# A minibinder for a PIN domain protein

The target is a PIN domain-containing protein from the TACK group of archaea, and the sequence shown may be just one domain of it. Its binding site spans several helices and neighbouring loops, mixing hydrophobic and charged side chains.

Target sequence: MEEEKPRKVIVDTYVLLAMAFGELGEKASQLLQDVRRGRIVGLLPVTVAYEYIVHWRRGRIPVLTSLEEVVTFLTRYFRVENLDLIDWVKAAEIKHKGDSLLRDAEDPGLKRRRLSIVDSTVIVLAQKHRAPIATGDRDLAYVASKLGITIAW

Starting binder, 71 residues in three helices: SMAERIARLLPLARRVVKTVKSPRVREAALNVVVDLAHLAEATQGVPDDNEDYQRQIDETERRANEAAAAS

In silico complex, binder last:
């Protein structure tokens, strides 16, 4: 009946890179369409934007041929979210906890992993915005779930 | 095919970005480029008769042609 405002979803590097590697899963493709149509608000941590640009510089996103196109894509499709010092303090705490959670995981594939600095910022912003995370990254999904954050798919 | 349509439109829009003087027209052409890049990815494996994607390509083509005419 009453329409709620569009739901917000935190995107990680996996979602952005699915297009770049020619491995755009149906879920990532549908997310980008929903963002374009205004059905959801894609929140892009600035640290994820940084990783995307690094991948572009390394030639991994050949469909975009200039930095200007890259920045236009990121700002046209997403709302870029910065981190202040308090956010970074929380991200460091989440990285410490996340590394411990991965070490204690039953799955051997997770036990060898560490939570990246970027993934810790994704989790902090998901908490701050009370938004789910769209990711196919197993490390991020595991830690986020253990911390009570919903994975959007 | 949708892939062939997108492949023809991308160089057109990029040429407008490189040649136009108006900042407003240039921004419109850049938006066309990034929308075409998205559509190239989103339409992989989608049947060519998908009406929703064909409409999106049609609209993006209109925007490309408008930017070119204004350049």
């Amino acid at each position: 009946m009453e329409e709620e405002k569009p739901r917000k979803v935190i995107v990680d590097t996996y979602v952005l890179l699915a297009m770049a590697f020619g491995e755009l899963g149906e879920k990532a493709s549908q997310l980008l369409q929903d963002v374009r149509r205004g059905r959801i608000v894609g929140l892009l941590p600035v640290t994820v934007a940084y990783e995307y640009i690094v991948h572009w510089r390394r030639g991994r996103i050949p469909v975009l041929t200039s930095l200007e196109e890259v920045v236009t894509f990121l700002t046209r499709y997403f709302r870029v979210e910065n981190l202040d010092l308090i956010d970074w303090v929380k991200a460091a705490e989440i990285k410490h906890k996340g590394d411990s959670l991965l070490r204690d995981a039953e799955d051997p594939g997770l036990k060898r992993r560490r939570l990246s600095i970027v993934d810790s910022t994704v989790i902090v912003l998901a908490q701050k915005h009370r938004a789910p995370i769209a990711t196919g990254d197993r490390d991020l999904a595991y830690v986020a779930s253990k911390l009570g954050i919903t994975i959007a798919w | 095919s949708m892939a062939e349509r997108i492949a023809r439109l991308l160089p057109l829009a990029r040429r407008v970005v490189k040649t136009v003087k108006s900042p407003r027209v240039r921004e419109a052409a850049l938006n066309v480029v990034v929308d075409l890049a998205h559509l190239a990815e989103a339409t992989q494996g989608v049947p060519d008769d998908n009406e929703d994607y064909q409409r999106q390509i049609d609209e993006t083509e209109r925007r490309a042609n408008e930017a070119a005419a204004a350049s």

Nothing here is measured in a lab: the structures are computed, and each outcome is a prediction about the modelled interface. Every round makes swaps in the binder and compares the result with the reference, the best design so far.

## Helix 2 and its flanking helices

What happens with A42E/Q56K, in helices 2 and 3?

The variant is a far poorer predicted binder and is dropped. Ala42 only grazes target Ser29, whereas Glu42 forms a salt bridge with target Arg36. But Gln56's hydrogen bonds to target Gln33 and Arg36 give way to a lysine close to target Arg37. Repulsion between these positive charges may outweigh the new bridge, though neither swap is tested alone.

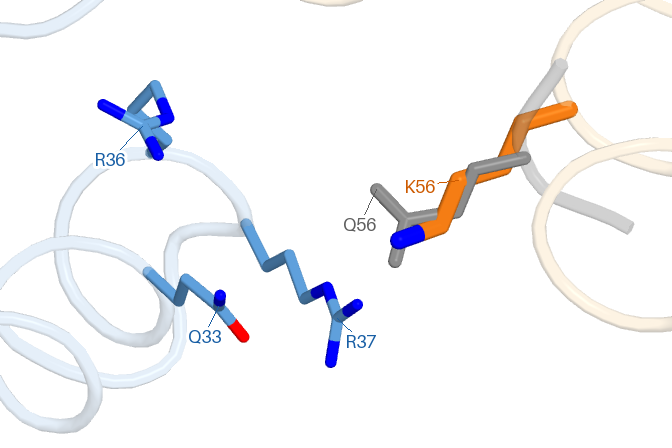
Q56K beside target Gln33, Arg36 and Arg37, with the old side chain in gray, the new one in orange and target residues in blue. The close-ups each come from a single predicted structure, whose polar contacts are dashed; the text counts only contacts that most of the models share.

How does K18E/E41M, in helices 1 and 2, fare?

This is a better predicted binder, and it becomes the reference. Position 18 makes no steady contact before or after. Glu41 packs only against target Met19, while Met41 also reaches Ala20, Val63 and Phe73, and binder Gln44 gains contacts with target Ala20 and Gly22. Replacing a charge with a flexible hydrophobic chain in this nonpolar patch is the likely explanation, although K18E may contribute.

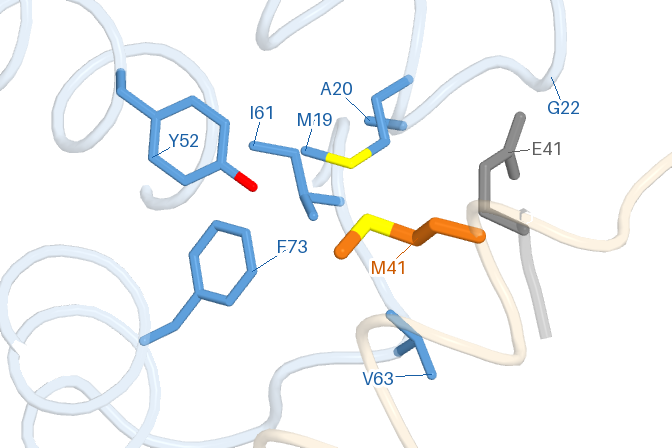
E41M among target Met19, Ala20, Val63 and Phe73.

What does L30M do in helix 2?

It leaves a comparable predicted binder, so the reference stays. Leu30 rests on target Glu68 and Thr72, and methionine adds Glu69. This rather polar surface seems to accept either hydrophobic chain.

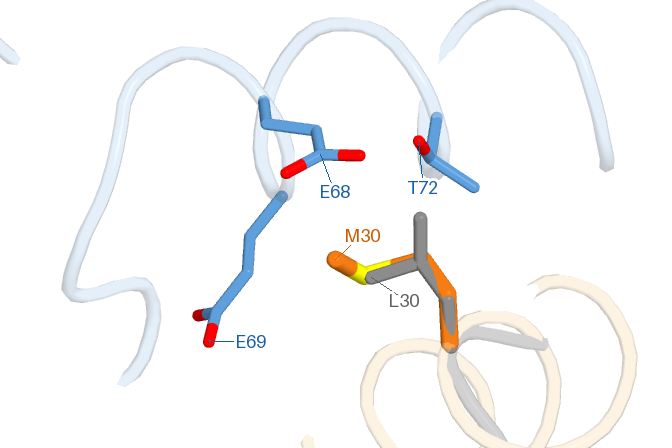
L30M beside target Glu68, Glu69 and Thr72.

## Charged contacts at the rim

What comes of R14S/T60W, in helices 1 and 3?

A much poorer predicted binder results, and it is set aside. In the reference, Arg14 hydrogen-bonds to target Thr65 and the backbone of Val63, and pairs with Glu69, while Thr60 just brushes target Arg36. The variant cannot be placed reliably, so its contacts are unknown. Serine lacks arginine's reach and charge, but the bulky tryptophan could also be responsible.

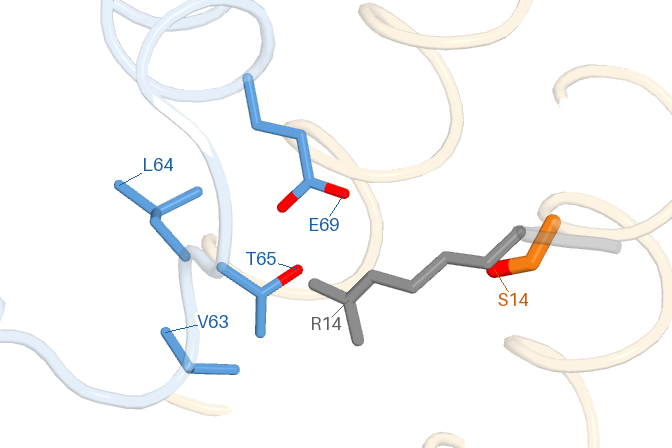
R14S laid onto the earlier design's pose, near target Val63, Thr65 and Glu69.

And R26E/D35L, both in helix 2?

The pair makes a far poorer predicted binder and is not kept. Arg26's salt bridge with target Glu68 becomes an encounter between two negative charges. Asp35 bridges to target Arg76 and hydrogen-bonds to Tyr77, while Leu35 does neither and leans on target Arg36. Each swap removes a charge match, so either could account for the drop.

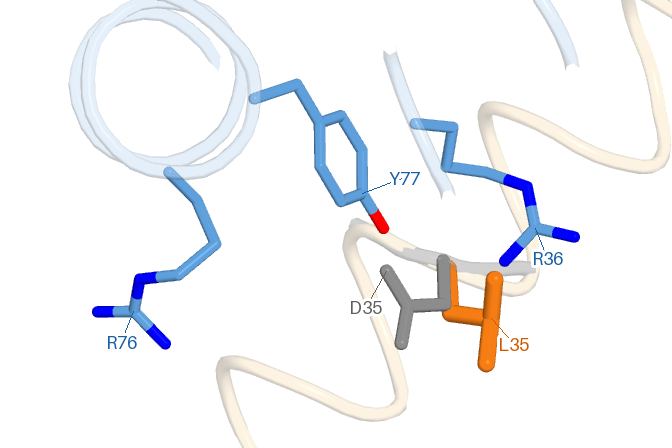
D35L near target Arg36, Arg76 and Tyr77.

Where does R14I/A40R, in helices 1 and 2, lead?

It too gives a much poorer predicted binder, leaving the reference in place. No trustworthy pose emerges. Isoleucine cannot supply Arg14's hydrogen bonds or salt bridge, and Arg40 puts a long, charged chain where alanine only skims target Val63. Two setbacks involving Arg14 suggest that it matters, but each includes a second swap.

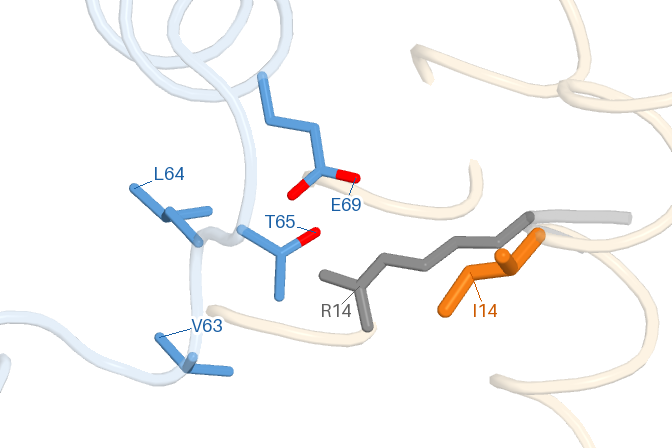
R14I near target Val63, Thr65 and Glu69.

What about D35I by itself?

The result is a poorer predicted binder and is discarded. Like leucine, isoleucine lies against target Arg36 and gives up aspartate's bonds to Arg76 and Tyr77. Binder His38 picks up a hydrogen bond to that tyrosine, but Met41 loses touch with target Phe73. This single swap shows that position 35 matters, probably through its charge and hydrogen bonding.

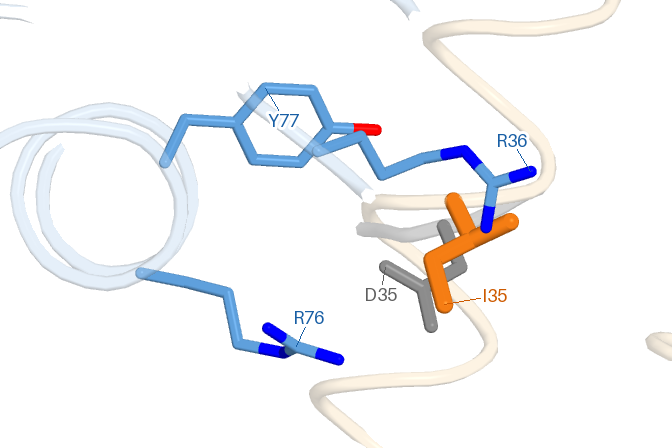
D35I near target Arg36, Arg76 and Tyr77.

How does helix 2 take D35W/M41V?

The design becomes a far poorer predicted binder, and the reference holds. Trp35 also trades the aspartate's polar bonds for packing on target Arg36, although binder Glu27 now pairs with target Arg76. The shorter Val41 keeps target Val63 and gains Phe21, but loses Met19, Ala20 and Phe73. Both changes plausibly hurt, in unknown shares.

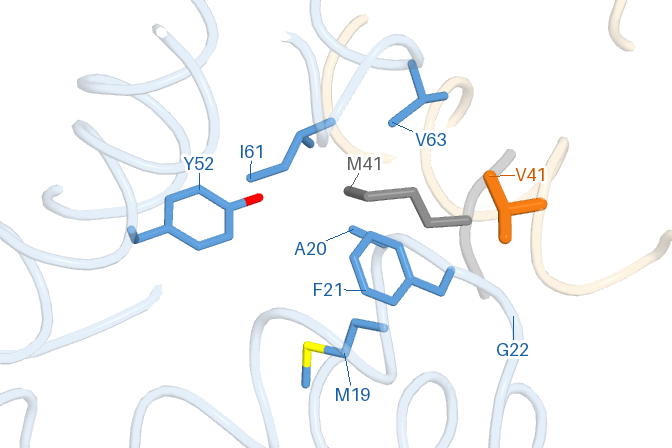
M41V near target Met19, Ala20, Phe21 and Val63.

## Around target Met19 and Phe73, and beyond

Does Q44R, in the loop after helix 2, change anything?

As a predicted binder it is about level with the reference, which stays. Gln44 hydrogen-bonds to the backbone of target Ala20 and packs against Gly22. Arginine keeps both contacts and adds a bond to the Phe21 backbone, with no evident benefit.

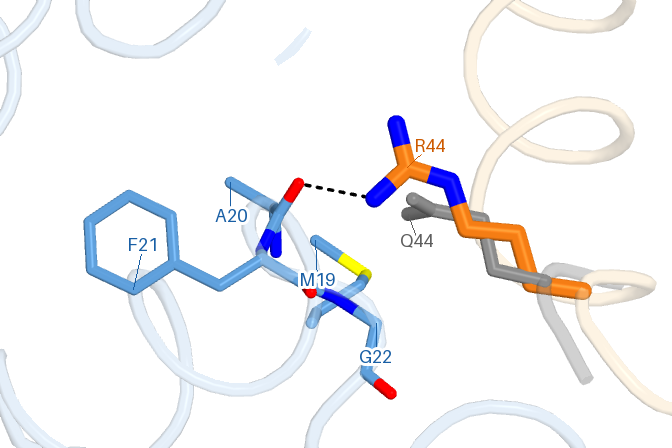
Q44R beside target Ala20, Phe21 and Gly22.

What is the effect of H38W, in the middle of helix 2?

It yields a better predicted binder, which takes over as the reference. His38 packs against target Arg36 and Tyr77. Tryptophan retains these and extends to Met19, Leu32, Phe73 and Phe78, while the backbone at binder positions 34 and 35 gains hydrogen bonds to target Tyr77. The larger ring appears to fill a hydrophobic, aromatic pocket that histidine only partly occupies.

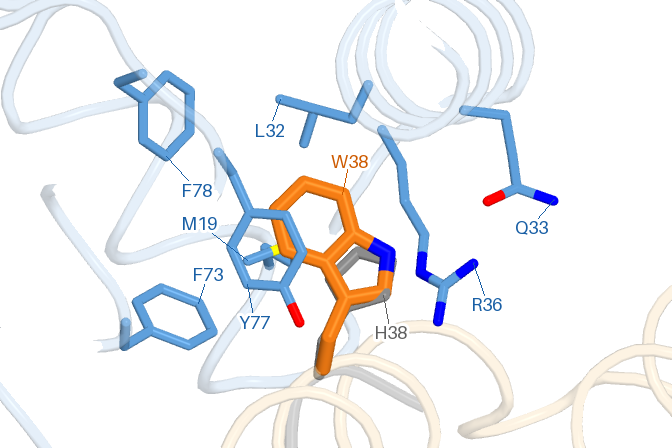
H38W among target Met19, Leu32, Arg36, Phe73, Tyr77 and Phe78.

How does V34A/M41Y, again in helix 2, compare?

This variant is a poorer predicted binder and goes no further. Ala34 still touches target Thr72 and Phe73, but lacks Val34's packing on Glu69 and its backbone bond to Tyr77. Tyr41 keeps methionine's partners except target Leu64, and binder Gln44 loses its bond to the target Ala20 backbone. A gap at 34, a rigid ring at 41 or both could be the cause.

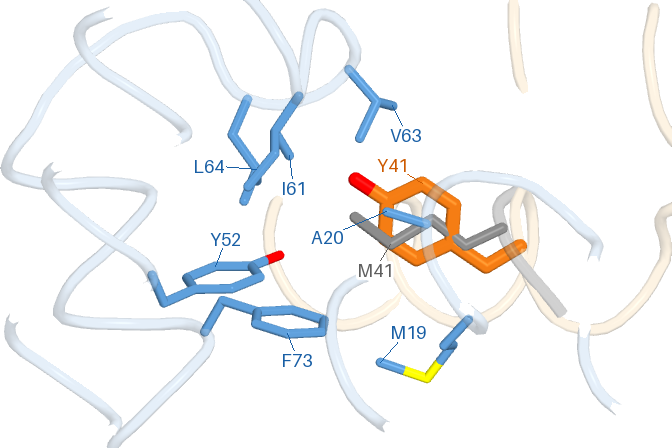
M41Y among target Met19, Ala20, Val63, Leu64 and Phe73.

What follows from V20T/N65R, in the loop after helix 1 and in helix 3?

Neither a better nor a poorer predicted binder emerges, so the swaps are left behind. Both positions lack steady target contacts before and after, which fits the outcome. Binder Tyr53 gains a hydrogen bond to target Gln33, to little apparent effect.

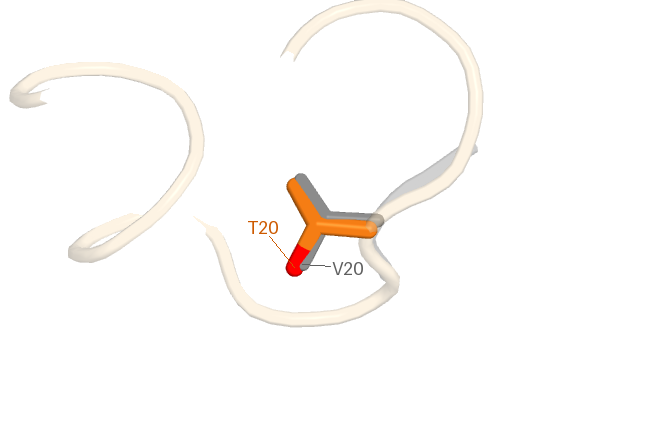
V20T, with no target residue close enough to be drawn.

And L12Q/M41L, in helices 1 and 2?

The design is much the same as a predicted binder, and the reference is retained. Position 12 has no lasting contact with the target in either form. Leu41 misses target Leu64 but still packs on Met19, Ala20, Val63 and Phe73, suggesting that another aliphatic chain of similar size can stand in for methionine.

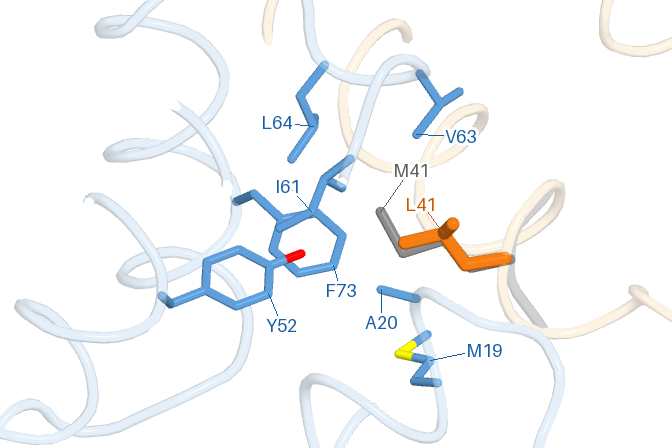
M41L among target Met19, Ala20, Val63, Leu64 and Phe73.

What does A37M do in helix 2?

It produces a far poorer predicted binder and is rejected. Alanine and methionine both pack against target Val63 and Leu64, and the only loss is binder Leu30's contact with target Glu69. The contacts do not explain so large a drop. Perhaps the helix lies too close to this target loop to leave room for a longer chain.

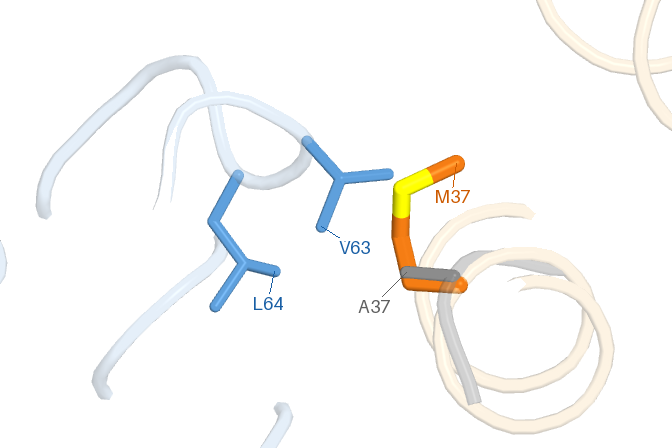
A37M against target Val63 and Leu64.

## Polar contacts from helix 3 and the loop before it

What happens with D52I, in helix 3?

The variant is an equivalent predicted binder, so the reference stands. Asp52's salt bridge with target Arg37 disappears, and isoleucine hardly reaches target Gln33. Binder Gln56 moves its hydrogen bond from target Arg36 to Gln33. Unlike the bridge made by Asp35, this one seems dispensable.

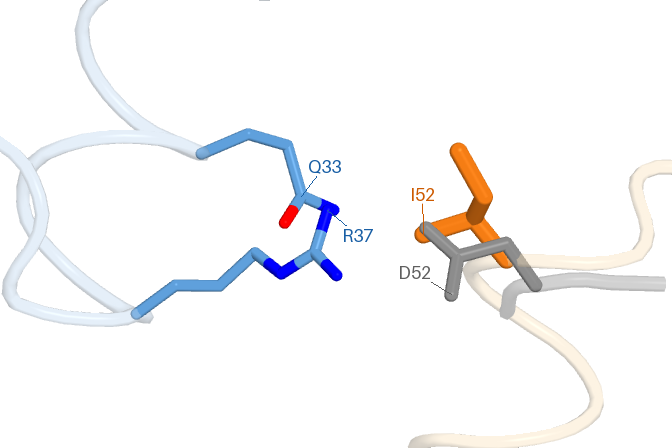
D52I near target Gln33 and Arg37.

How does the loop respond to Q44N?

It gives a similar predicted binder, and the swap is not adopted. The shorter asparagine still packs on target Gly22 but loses glutamine's hydrogen bonds to the Met19 and Ala20 backbone. Together with Q44R, this suggests that such bonds count for little here.

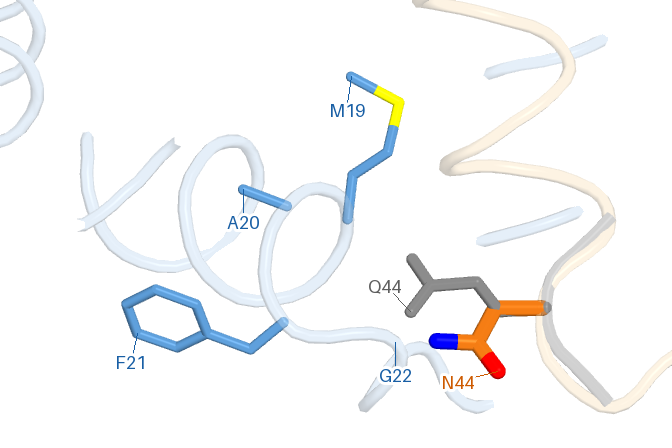
Q44N beside target Met19, Ala20 and Gly22.

## The interface as a whole

The best design carries K18E/H38W/E41M. It is a far better predicted binder than the starting design, with a confidently modelled interface.

Final sequence: SMAERIARLLPLARRVVETVKSPRVREAALNVVVDLAWLAMATQGVPDDNEDYQRQIDETERRANEAAAAS

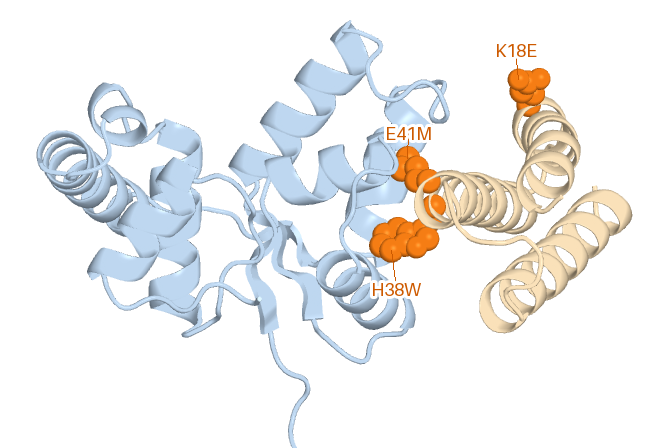
The whole final complex, with the target in pale blue, the binder in pale orange and the side chains that differ from the start as orange spheres.

What does this target want from a binder?

The predictions favor a hydrophobic core supplied by helix 2. Position 38 does best with a large aromatic ring, tryptophan, among target Met19, Leu32, Phe73, Tyr77 and Phe78. Position 41 suits methionine or leucine against target Ala20, Val63 and Phe73. Position 37 appears to need a small side chain such as alanine, and Val34 is worth keeping, though it is never changed alone.

Around that core, the predictions favor matched charges, most clearly binder Asp35 facing target Arg76 and Tyr77. Evidence from paired swaps also supports binder Arg14 by target Thr65 and Glu69, and binder Arg26 by target Glu68. Binder positions 30, 44 and 52 tolerate the alternatives tried.

The clearest things to avoid are bulk at 37 and a hydrophobic residue at 35. Less certainly, the predictions also disfavor glutamate, valine or tyrosine at 41, a negative charge at 26, and a positive charge at 56 beside the target's arginines.